Engineer: A loop tyrosine stands out in this site, with several binder side chains gathered around it. It belongs to our target, the cyclin-dependent kinases regulatory subunit from Bicyclus anynana.

The target is: MASDITHSYTYEDNEYKYMHVSVSLSLRRKIPKDRLMTETEWRFLGVMLPAGWEHYMIHRPEPHILLFRCKKNK

The starting minibinder is: PEEIFRRMRERGYDIEPADERFLREYEDAAERALEAMKNEYRILAIGRLRLDGREYLALIVELPVEQGTQIIAIAVAPDAPEPLMLPLPGLLQ

Analyst: That is the target's Tyr11. All structures here are generated by a model, and the effects on binding are computed from them rather than measured.

Engineer: What does Glu82Gln do in a binder loop?

Analyst: It is predicted to be neutral, so the starting design remains the baseline. A salt bridge to target Arg69 gives way to a hydrogen bond with target Glu15, and binder Leu84 settles against target Met57. The gains may offset the loss.

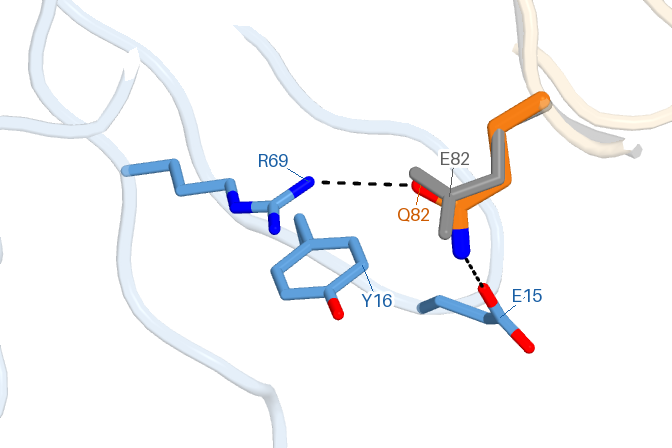
Glu82Gln, with the old side chain gray, the new one orange, and target Glu15, Tyr16 and Arg69 blue. Here and below, any dashes link polar atoms that lie close in one sampled model; the discussion ignores those that don't recur across predictions.

Engineer: And Asn39Gln + Gln70Met, in a loop and strand 4?

Analyst: Predicted binding is weaker. Position 39 keeps its contacts, while Met70 trades a hydrogen bond to the target's Tyr9 backbone for packing against Tyr9, Tyr11 and His20. Binder Lys38 also loses its hydrogen bond to target Asn14. Packing may not repay those bonds, but neither substitution is isolated.

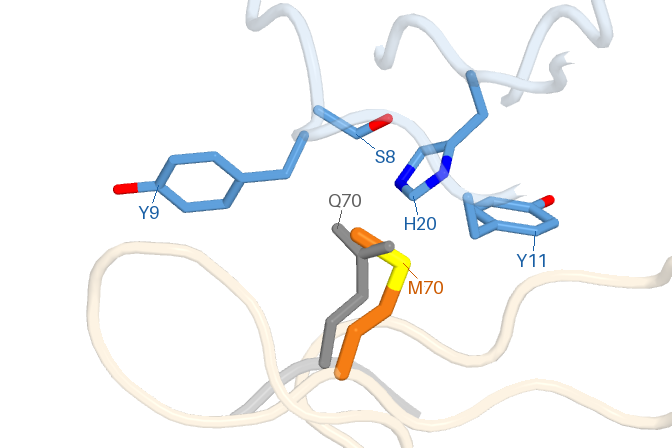
Gln70Met with target Ser8, Tyr9, Tyr11 and His20.

Engineer: How about Lys38Ala + Pro89Lys, both in loops?

Analyst: The pair is predicted to be deleterious. Ala38 keeps the backbone hydrogen bond to target Glu12 but gives up Asp13 and Asn14. Pro89 rests on target Ile65, whereas lysine only grazes Thr6 and Ser22. Either loss could matter.

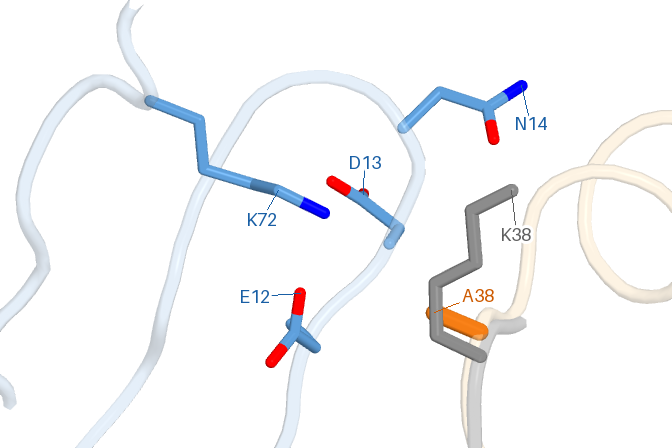
Lys38Ala with target Glu12, Asp13, Asn14 and Lys72.

Engineer: What happens with Ile72Thr, in strand 4?

Analyst: Predicted affinity falls sharply. Isoleucine lies against target Tyr11, while the smaller, more polar threonine makes no lasting contact. Binder Gln70 also loses its hydrogen bond to target Tyr9. Nonpolar cover for the Tyr11 ring probably supports this whole patch.

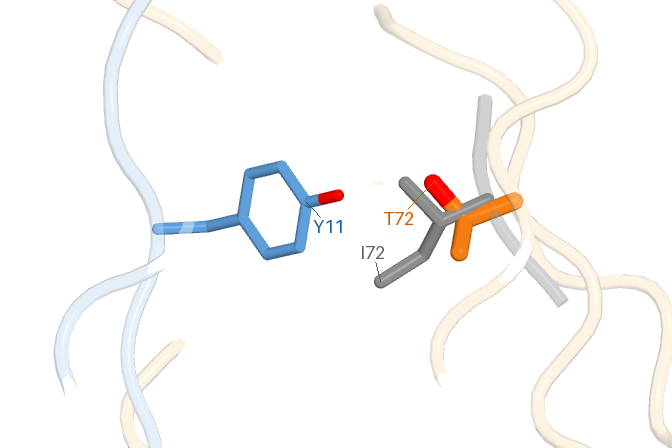
Ile72Thr with target Tyr11.

Engineer: And Ile46Val, in strand 2?

Analyst: This mutant is predicted to be beneficial and becomes the baseline. Neither side chain engages the target consistently, so the contacts do not explain the gain.

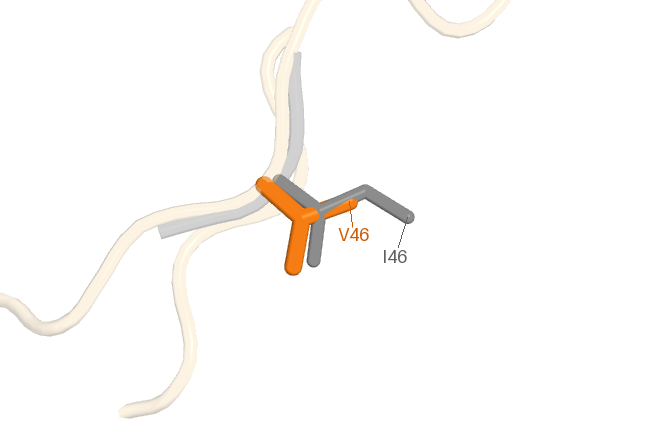
Ile46Val, with no target residue near enough to draw.

Engineer: What about the loop substitution Gln67Glu?

Analyst: It is less likely to bind, by the model. Both residues merely brush target Tyr9. The substitution adds a negative charge, but no contact change accounts for the decline.

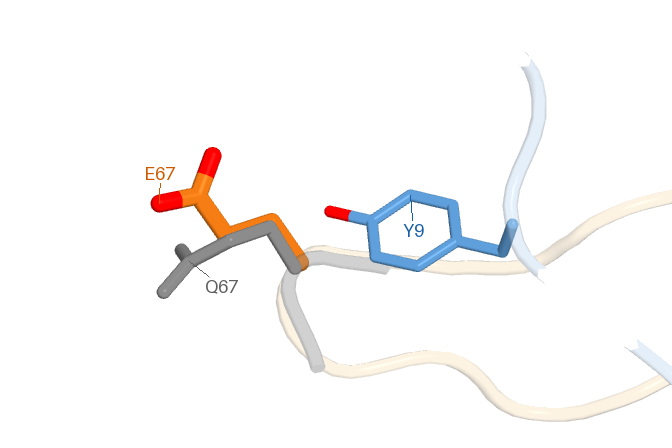
Gln67Glu with target Tyr9.

Engineer: How does Leu86Ala fare in strand 5?

Analyst: It is predicted to be severely damaging. Leucine leans on target His59, and with alanine the model cannot place the binder reliably. A methyl group is probably too small to fill that space.

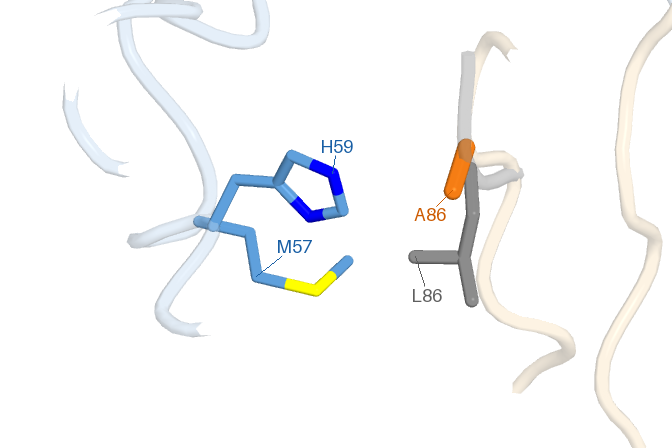
Leu86Ala with target Met57 and His59.

Engineer: And Lys38Ser + Ile72Glu?

Analyst: Predicted binding is much weaker. Ser38 loses target Asn14 but gains a hydrogen bond to the Asp13 backbone. Glu72 still meets target Tyr11, now putting a carboxylate where hydrocarbon sat. That fits a nonpolar preference at 72, though both substitutions may contribute.

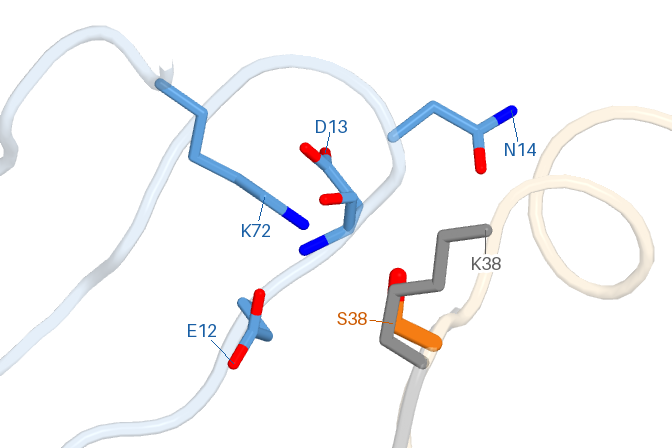
Lys38Ser with target Glu12, Asp13, Asn14 and Lys72.

Engineer: What does Ala36Gly do in helix 2?

Analyst: It is predicted to be tolerated, and the baseline stays as it is. The hydrogen bond to target Asn14 runs between backbones, so it survives without the methyl group. Elsewhere, binder Glu82 comes near the similarly charged target Glu15.

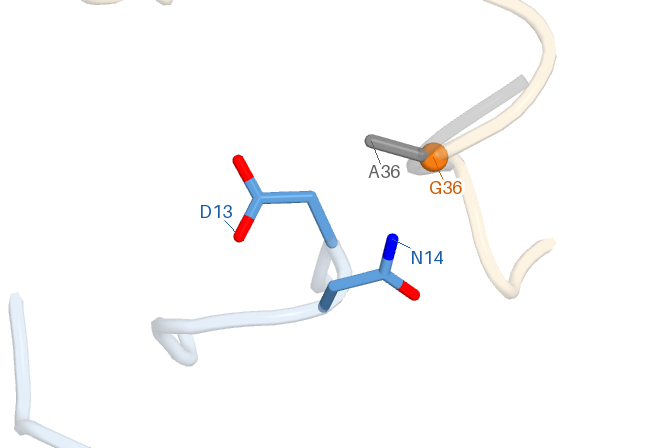
Ala36Gly with target Asp13 and Asn14.

Engineer: And Ala36Gly + Pro64Asp, which adds a change in strand 3?

Analyst: Predicted affinity rises, and both join Val46 in the baseline. Gly36 keeps its backbone bond, and position 64 has no stable target contact before or after. However, binder Gln67 now lies against target Tyr9 and hydrogen-bonds to it. Since Ala36Gly alone is neutral, Pro64Asp appears to matter, by itself or with glycine. Replacing proline may let the following loop settle toward Tyr9.

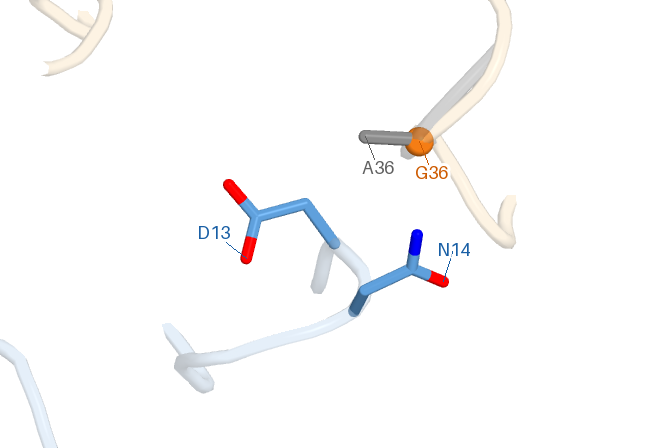
Ala36Gly with target Asp13 and Asn14.

Engineer: What does Gln67Glu do on this baseline?

Analyst: Here it is predicted to be neutral, and Gln67 stays. Glutamate preserves both the packing and the hydrogen bond with target Tyr9. Its earlier cost may disappear because the side chain now has a bonding partner.

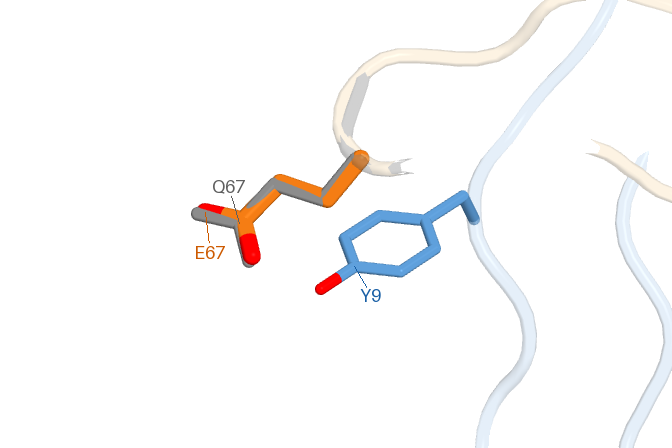
Gln67Glu with target Tyr9.

Engineer: How about Arg11Phe + Met37Asn, in helix 1 and a loop?

Analyst: This mutant is far less likely to bind, by the model. In the baseline, Arg11 forms a salt bridge with target Glu62, and Met37 skims target Tyr11, Glu12 and Asp13. No dependable bound arrangement emerges for the mutant. Phenylalanine cannot form that bridge, but the loop change may also contribute.

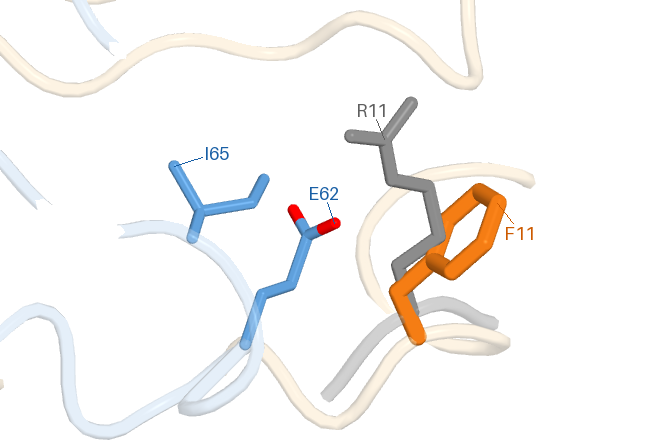
Arg11Phe with target Glu62 and Ile65.

Engineer: And Glu27Arg, in helix 2?

Analyst: Predicted binding is essentially unchanged, so Glu27 stays. Neither residue holds a contact with the target, which may be why reversing the charge matters little.

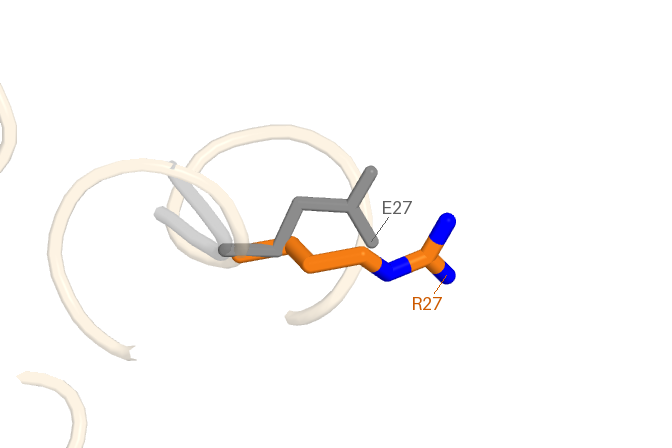
Glu27Arg, with no target residue near enough to draw.

Engineer: What comes of Gly36Leu + Glu82Ser?

Analyst: Predicted affinity falls steeply. Leu36 keeps the backbone bond and adds packing on target Asn14, while binder Lys38 loses its hydrogen bond there. Ser82 gives up the bridge to target Arg69, and binder Met85 leaves target Tyr11. Losing that bridge is tolerated in Glu82Gln, so crowding by leucine is plausible but unproven.

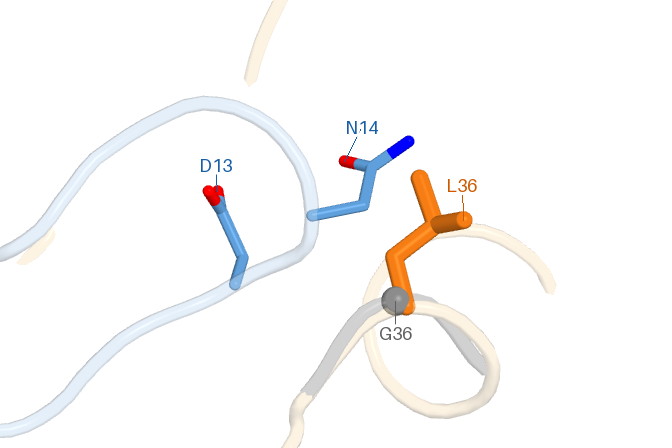
Gly36Leu with target Asp13 and Asn14.

Engineer: And Arg11Pro + Val65Trp, the latter in a loop?

Analyst: Together they are predicted to be strongly deleterious. Pro11 still touches target Glu62 but without a salt bridge. Trp65 meets target Tyr9 as valine does, yet binder Glu66 loses its packing there and Gln67 its hydrogen bond. Proline may disturb the helix and tryptophan may displace its neighbours, but their effects cannot be separated.

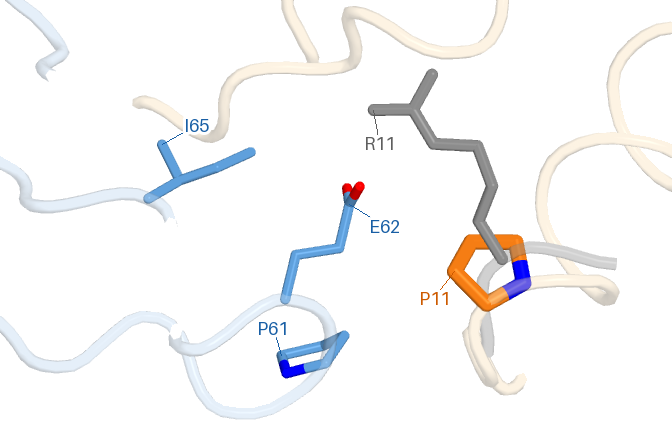
Arg11Pro with target Pro61, Glu62 and Ile65.

Engineer: What about Leu86Tyr?

Analyst: Predicted binding is weaker. Tyrosine keeps target His59 and also reaches Met57 and Leu67, so broader contact is no guarantee of improvement. Taken with the alanine mutant, this suggests a spot suited to a medium-sized aliphatic side chain.

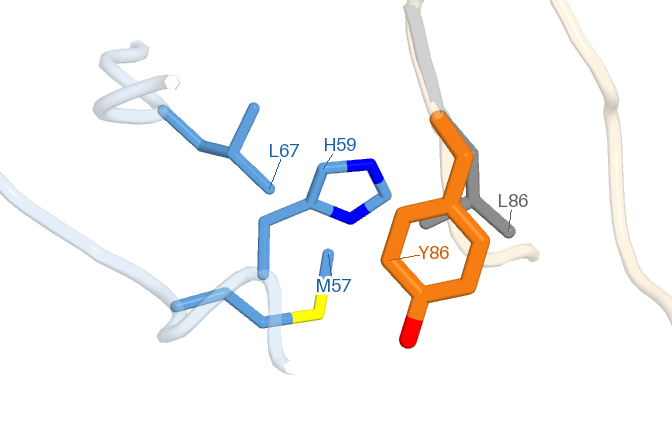
Leu86Tyr with target Met57, His59 and Leu67.

Engineer: Which design comes out best overall?

Analyst: Ala36Gly + Ile46Val + Pro64Asp, with much stronger predicted binding than the start and a confidently modelled interface.

Its sequence is: PEEIFRRMRERGYDIEPADERFLREYEDAAERALEGMKNEYRILAVGRLRLDGREYLALIVELDVEQGTQIIAIAVAPDAPEPLMLPLPGLLQ

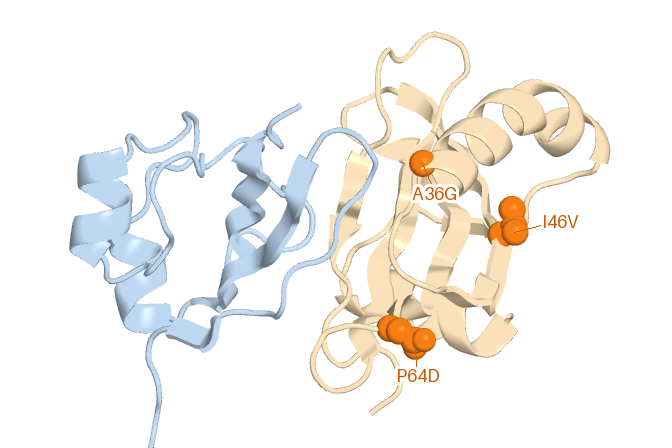
The whole final complex, with the target pale blue, the binder pale orange, and side chains that differ from the start as orange spheres.

Engineer: So what does this target want from a binder?

Analyst: The predictions most clearly favor well-fitted nonpolar side chains: Ile72 against target Tyr11 and Leu86 against target His59. Paired substitutions give less certain support for a positive Arg11 facing target Glu62, a long Lys38 along target Glu12 to Asn14, and a hydrogen-bonding Gln70 at the target's Tyr9 backbone.

They also favor a small residue at binder position 36 and a polar one at 67 that can bond to target Tyr9. Val46 and Asp64 belong to the preferred design despite lacking direct contacts, so positions outside the interface deserve attention. The predictions argue against polar residues at 72, alanine or tyrosine at 86 and, more tentatively, added bulk at 36 or 65 and loss of the charge at 11.